Student: How does a binder grip a site that mixes greasy side chains, polar rings, charges and exposed backbone? The target is sporulation protein Cse60 from Paenibacillus, and the binder is a nanobody.

Target: MEVSRLKTKVRLLAHYQEGLLENEINEFLGGLELNGGEIIDIKYSSAVCLDKNSKSNDGTLELYSALVIYQIQKK

Starting nanobody: QVQLAESGGGLVQPGGSLRLSCSASGGTDSLLEMGWYRQAPGKQRELVASIILRGDGYTNYADSVKGRFTISRDNVEKRVYLEMNNLKPEDTAVYYCNAADKYDQYWGQGTQVTVSS

A model of the two together, with the target as the first chain:
Amino acid sequence: MEVSRLKTKVRLLAHYQEGLLENEINEFLGGLELNGGEIIDIKYSSAVCLDKNSKSNDGTLELYSALVIYQIQKK
Amino acid sequence: QVQLAESGGGLVQPGGSLRLSCSASGGTDSLLEMGWYRQAPGKQRELVASIILRGDGYTNYADSVKGRFTISRDNVEKRVYLEMNNLKPEDTAVYYCNAADKYDQYWGQGTQVTVSS
């Protein structure tokens, strides 16, 4: 009989393109499930600012961020 | 239209090093992010490393490459590099350059990296 030790960890993910963030979150979640880890929470945030160096982005850019909080078994 | 050109792939022995380069041309002022993805036989494409082309250049790495790979940028030339050290057979894959602006993503044709004795 083995006593499991749980360790809480975080993974910070950020992209300037929403689709890239979504893809990376899903990649992380899939890998976590395969390795026996569990998700605790995802905290999402975004920040918008002016991008005076590019007119193609309508003059703004947005950084999309996720803080993924999870547990793994440590031996 | 943004076009990406990769170079630097090849065959290397385990423990060896390679440096990948990707240059972007055509409409690059709007690019916000560049990076490297890889796809091994029988697997889905996965993020290796990315770097933001604004501010301090926030970087993102897959856990499997942290401490071994380093992404860097040349914002003037719109170029990114992937320095790959201590290569392992599991790093064998086609490596694709990726770039993104606010609305779209762009992909290179890929460069083969093979780590084998």
């Amino acid at each position: 009989m083995e006593v499991s030790r749980l360790k809480t960890k975080v993974r910070l993910l950020a992209h300037y393109q929403e689709g890239l963030l979504e893809n990376e979150i899903n990649e992380f979640l899939g890998g976590l499930e395969l390795n026996g880890g569990e998700i605790i929470d995802i905290k999402y945030s975004s920040a918008v600012c002016l991008d005076k160096n590019s007119k193609s982005n309508d003059g703004t850019l947005e950084l999309y961020s996720a803080l993924v909080i999870y547990q793994i078994q440590k031996k | 239209q943004v076009q990406l050109a990769e170079s630097g792939g090849g065959l290397v022995q385990p423990g060896g090093s390679l440096r990948l380069s990707c240059s972007a041309s055509g409409g690059t002022d709007s690019l916000l992010e560049m990076g490297w993805y890889r796809q091994a036989p029988g697997k889905q494409r996965e993020l290796v490393a990315s770097i933001i082309l604004r501010g301090d250049g926030y970087t993102n790495y897959a856990d499997s490459v942290k401490g071994r790979f380093t992404i860097s940028r040349d914002n003037v030339e719109k170029r990114v590099y992937l320095e790959m050290n201590n290569l392992k057979p599991e790093d064998t894959a086609v490596y694709y350059c990726n770039a993104a602006d606010k609305y779209d993503q762009y992909w290179g044709q890929g460069t083969q990296v093979t780590v084998s004795s």

Tutor: It has to cover nonpolar surface while giving buried polar groups hydrogen-bond partners. Every structure and outcome here is computed, and no affinity is measured. Numbering runs sequentially along each chain, without an antibody scheme.

Student: The first trial is Q105Y in CDR3, where the glutamine rests against target L20. What happens?

Tutor: Predicted affinity is about the same. Tyrosine touches target G19 and L20 and hydrogen-bonds to N23, but a salt bridge from binder D63 to target R11 disappears, perhaps offsetting the gain. We keep the starting design.

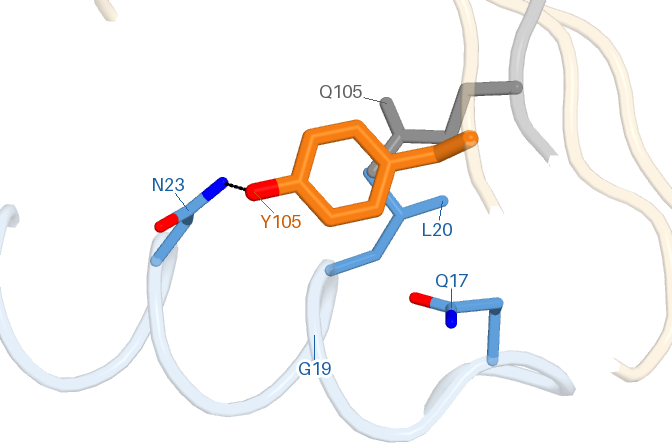
Q105Y near target G19, L20 and N23, with the old side chain gray, the new one orange and the target blue. Only one of the repeated predictions is pictured each time, with dashes for its possible hydrogen bonds; a bond that most other predictions lack is treated as absent in the text.

Student: Binder E33, in CDR1, hydrogen-bonds to target H15 and the Y16 backbone, and lies against H15 and L20. What about E33M?

Tutor: It underperforms in silico, and no reliable binding pose emerges. Methionine has similar length but probably cannot replace those hydrogen bonds.

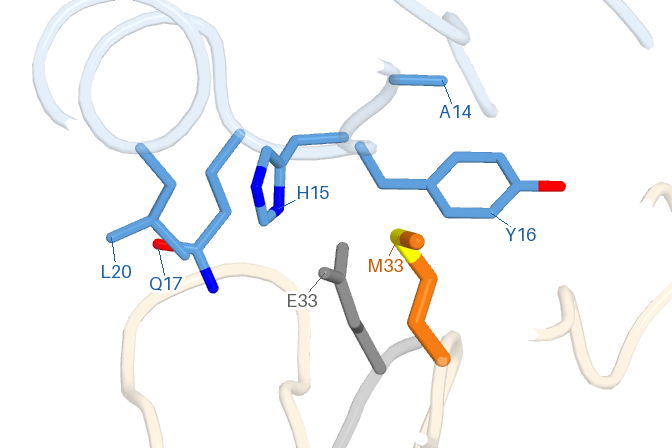
E33M beside target H15, Y16 and L20.

Student: And E33N, with an amide facing those same partners?

Tutor: Predicted affinity decreases, and the placement is again uncertain. Asparagine is a carbon shorter and may not reach them.

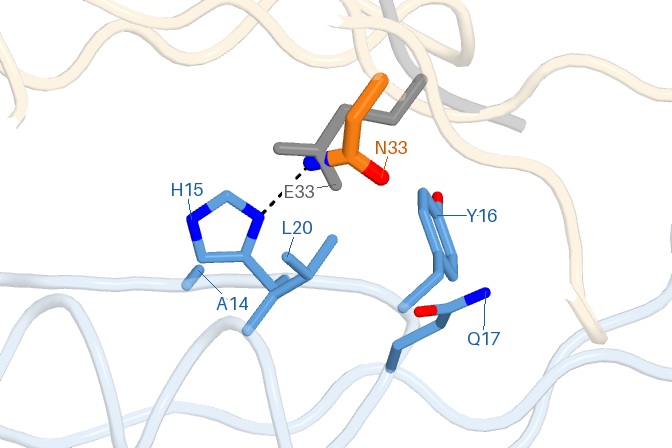
E33N near target H15, Y16 and Q17.

Student: What does E33S do in place of that glutamate?

Tutor: The modelled interaction gets weaker, with no trustworthy pose to inspect. The position seems to need both reach and polarity, so E33 stays.

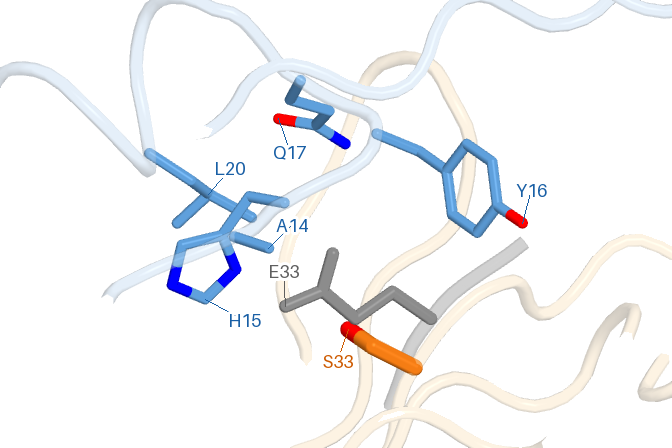
E33S with target H15, Y16 and L20.

Student: Binder Y58, in CDR2, has no consistent contact. How does Y58D fare?

Tutor: It ties in silico and is set aside. Aspartate only grazes target Y16, while contacts elsewhere come and go without a net effect.

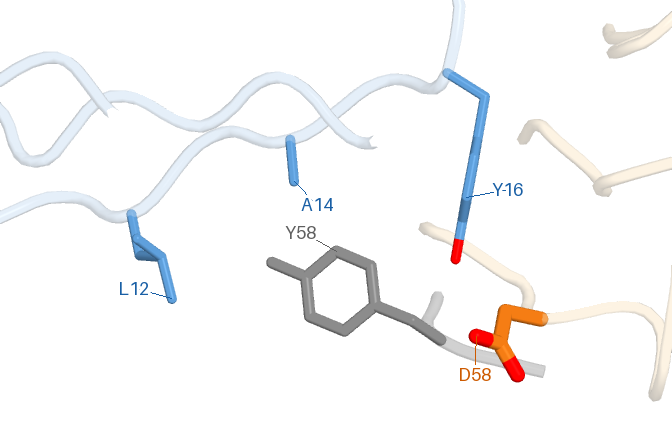
Y58D near target L12, A14 and Y16.

Student: Next is A100V in CDR3, where alanine sits against target Q17 and L20.

Tutor: Predicted affinity increases greatly, making this the best design so far. Valine touches the same residues, and its extra methyl groups plausibly fill the space more snugly. Contacts also shift elsewhere, including a new hydrogen bond from binder Y58 to the target L12 backbone.

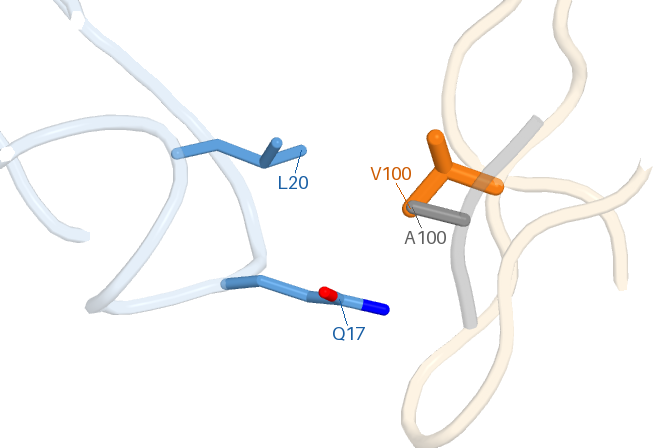
A100V against target Q17 and L20.

Student: With V100 in place, binder Y103 leans on target S56. What of Y103N?

Tutor: The modelled interaction holds steady. Asparagine hydrogen-bonds to the target K55 backbone, while binder D104 loses its salt bridge to that lysine. It looks like an even trade, and we keep Y103.

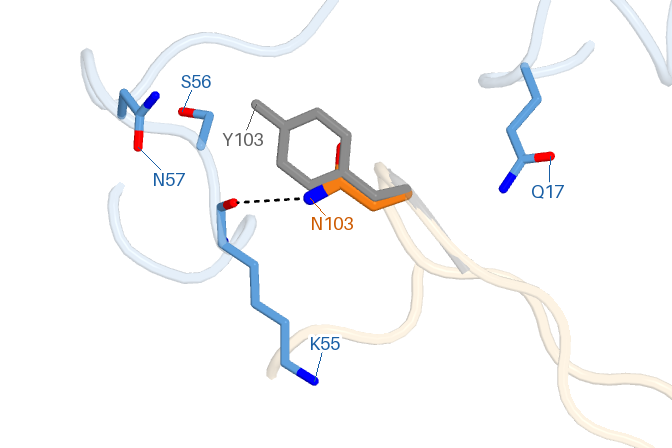
Y103N beside target K55 and S56.

Student: Its neighbour K102 touches target S56 and L61 and hydrogen-bonds to the T60 backbone. How about K102S?

Tutor: Predicted affinity hardly moves. Serine just brushes target Q17, S54 and L61, suggesting that the lysine's contacts contribute little. The mutation is not adopted.

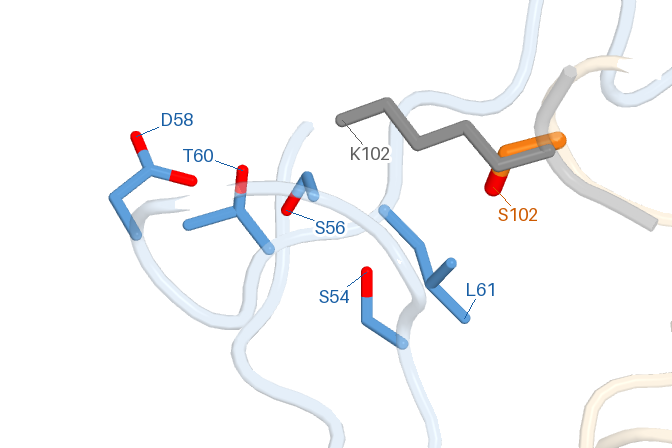
K102S near target S54, S56, T60 and L61.

Student: In CDR2, I52 packs against target A14 and Y16. What does I52F do?

Tutor: It outperforms the best design so far in silico and is carried forward. Phenylalanine keeps both contacts and adds target H15 and L63. Its flat ring probably covers this largely nonpolar patch more fully.

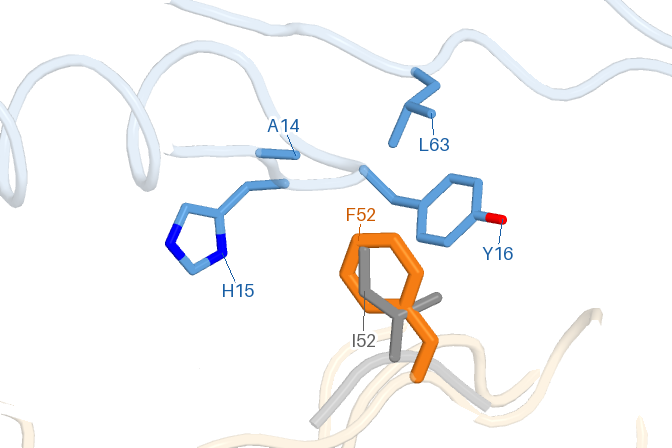
I52F among target A14, H15, Y16 and L63.

Student: Then F52W, on that same patch?

Tutor: Predicted affinity decreases, so F52 remains. Tryptophan still meets target A14, Y16 and L63 but loses H15. The larger ring may be too bulky to seat as well.

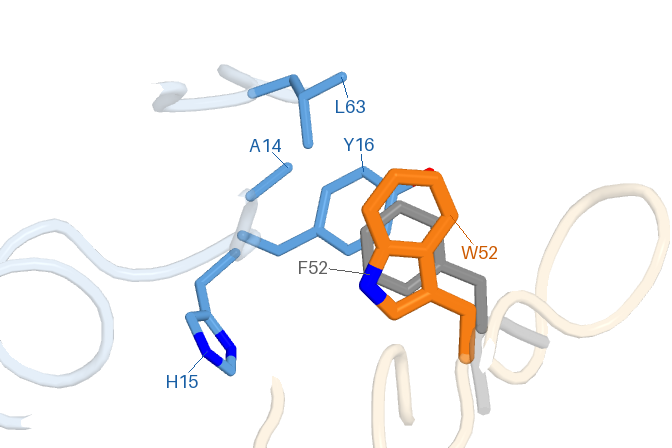
F52W with target A14, H15, Y16 and L63.

Student: Now S50Y+D56N+Y58F, all in CDR2. Binder S50 grazes target H15, binder D56 has no lasting contact, and Y58 now only skims target L12 and A14.

Tutor: The modelled interaction gets stronger, and all three are kept. Y50 lies against target H15 and E24, hydrogen-bonding to both and to the A14 backbone. F58 packs against target L12 and A14, while N56 stays uninvolved. Binder N60 also gains hydrogen bonds to target R11 and the L12 backbone. Fuller coverage of this strand may explain the gain, but no single mutation can be credited.

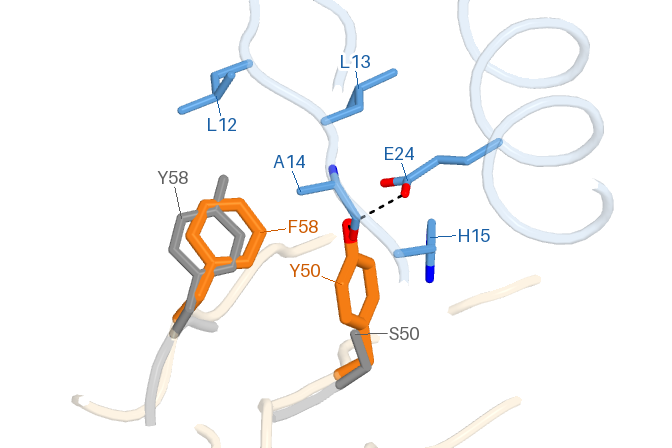
S50Y and Y58F near target L12, A14, H15 and E24.

Student: What about E33Q+Y50S+F58Y? It undoes two of those mutations and changes the glutamate holding target H15 and Y16.

Tutor: This combination underperforms in silico and is dropped. Q33 retains the hydrogen bonds, and Y58 makes one to the target L12 backbone. However, S50 scarcely reaches target H15, and binder N60 loses its bonds. Thinner contact along the strand is a possible cause.

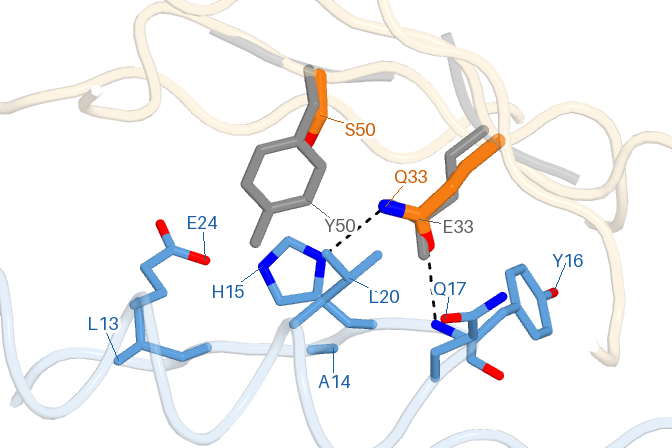
E33Q and Y50S near target A14, H15, Y16 and E24.

Student: In CDR3, the D104 backbone hydrogen-bonds to target Q17. What happens with D104N?

Tutor: Predicted affinity is essentially unchanged, and D104 stays. The bond persists, presumably because it uses the binder's main chain.

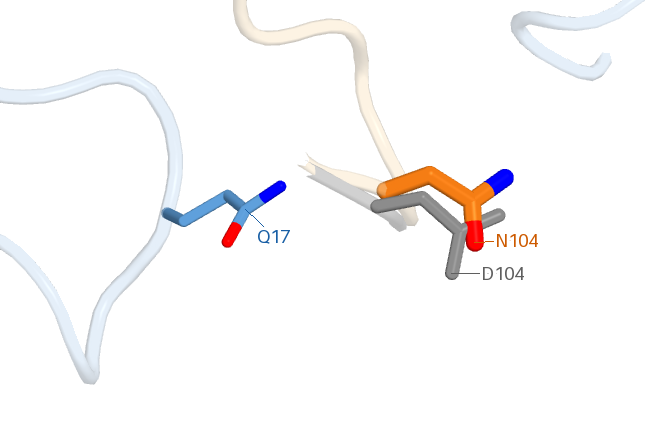
D104N beside target Q17.

Student: And F52D, replacing the ring that touches target A14, H15, Y16 and L63?

Tutor: The modelled interaction gets much weaker, so we keep phenylalanine. Aspartate touches and hydrogen-bonds to target Y16 but loses the rest. Stripping water from a charge beside nonpolar surface probably adds to the cost.

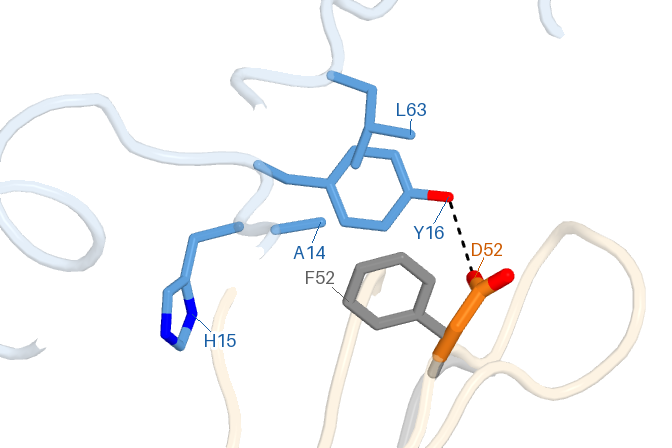
F52D among target A14, H15, Y16 and L63.

Student: Binder F58 covers target L12 and A14. How does F58R compare?

Tutor: It draws level in silico and is not kept. Arginine still touches target A14 and hydrogen-bonds to the L12 backbone, so this position appears to accept quite different chemistries.

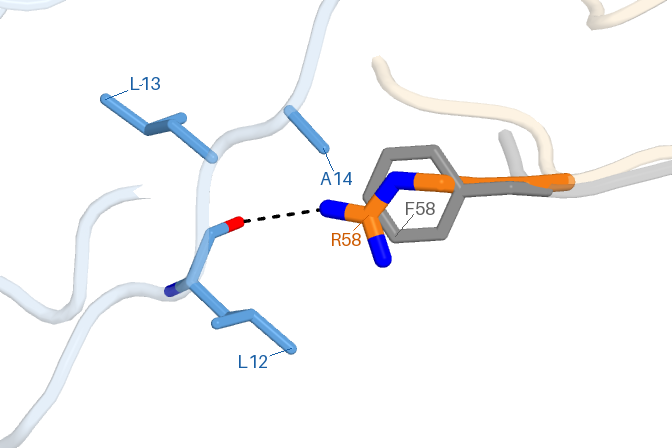
F58R beside target L12, L13 and A14.

Student: What about E33Q alone, at the contact with target H15 and Y16?

Tutor: Predicted affinity stays about the same, and we retain E33. Glutamine preserves both hydrogen bonds, suggesting that in this design reach and a polar tip matter more than charge. It also points to Y50S and F58Y, or their interplay with E33Q, as the source of the earlier decline.

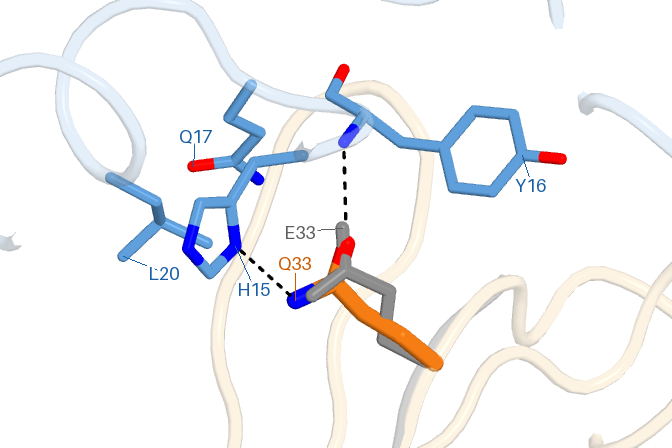
E33Q beside target H15 and Y16.

Student: Next comes L32G+Y50S+R54V. Binder L32 touches target Y16 and L61, Y50 holds target A14, H15 and E24, and R54 lies on target Y16 while forming a salt bridge with D51.

Tutor: Predicted affinity decreases sharply, and the set is discarded. G32 and S50 make only glancing contact, and V54 keeps target Y16 without the salt bridge. Lost packing, lost charge pairing and a more flexible loop could all contribute.

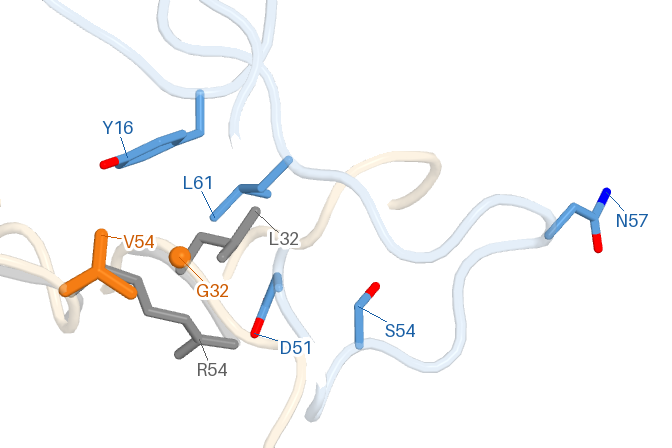
R54V and L32G near target Y16, D51 and L61.

Student: What of Y50T+F58V+D101T? It replaces the rings lying along target L12, A14 and H15, plus an aspartate whose backbone bonds to target Q17.

Tutor: The modelled interaction is comparable, so nothing is carried forward. T101 keeps the backbone bond, but T50 only brushes target H15 and V58 makes no stable contact. Binder N60 gains a hydrogen bond to target E24, and R54 meets target L61. The contacts don't readily explain the tie, which cautions against calling either ring essential.

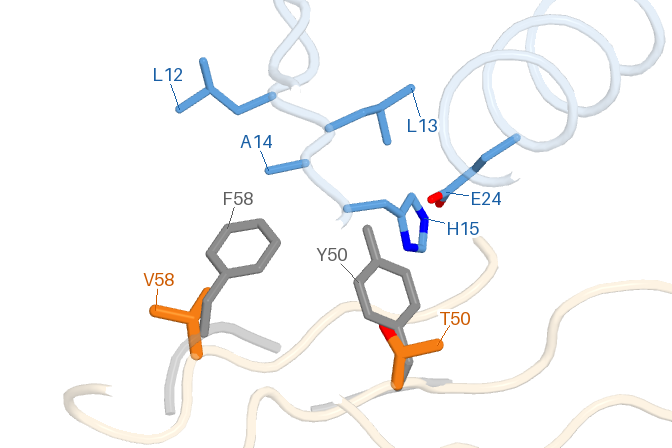
Y50T and F58V near target L12, A14, H15 and E24.

Student: Binder N56 has no regular partner. What does N56S do?

Tutor: Predicted affinity shows no real change, and N56 stays. Serine finds no partner either, as expected for a position away from the target.

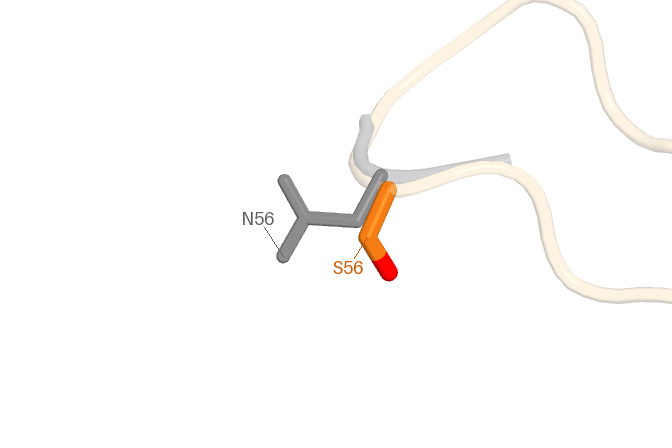
N56S, with no target residue close enough to be drawn.

Student: Which design is best overall?

Tutor: The one carrying S50Y+I52F+D56N+Y58F+A100V. It far outperforms the start in silico, and its interface is predicted with confidence.

Final nanobody: QVQLAESGGGLVQPGGSLRLSCSASGGTDSLLEMGWYRQAPGKQRELVAYIFLRGNGFTNYADSVKGRFTISRDNVEKRVYLEMNNLKPEDTAVYYCNAVDKYDQYWGQGTQVTVSS

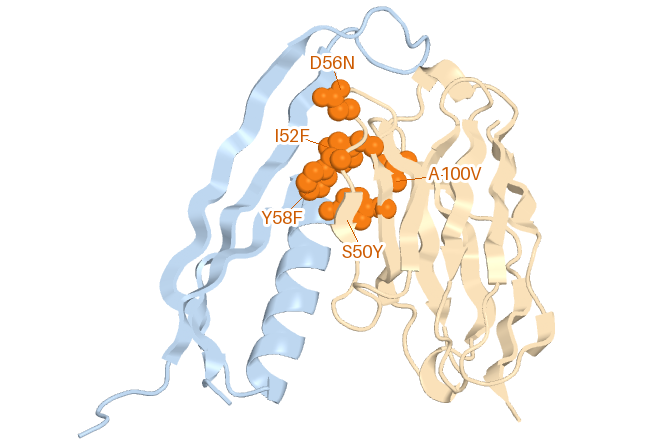
The whole final complex, with the target pale blue, the binder pale orange and the side chains that differ from the start as orange spheres.

Student: So what does this target want from a binder?

Tutor: The predictions favor well-fitted nonpolar packing around a polar anchor. Binder position 100 suits valine against target Q17 and L20. Position 52 suits phenylalanine against target A14, H15, Y16 and L63. Position 33 needs the reach and hydrogen bonding of glutamate or glutamine for target H15 and the Y16 backbone.

Binder Y50 and F58 extend the interface along the target strand, though alternatives can match them. Binder L32 and R54 are worth keeping near target Y16, L61 and D51, although neither is tested alone. Binder positions 56 and 102 to 105 tolerate the substitutions tried.

The predictions argue against short or nonpolar side chains at 33, tryptophan or especially aspartate at 52, and shrinking 32, 50 and 54 together.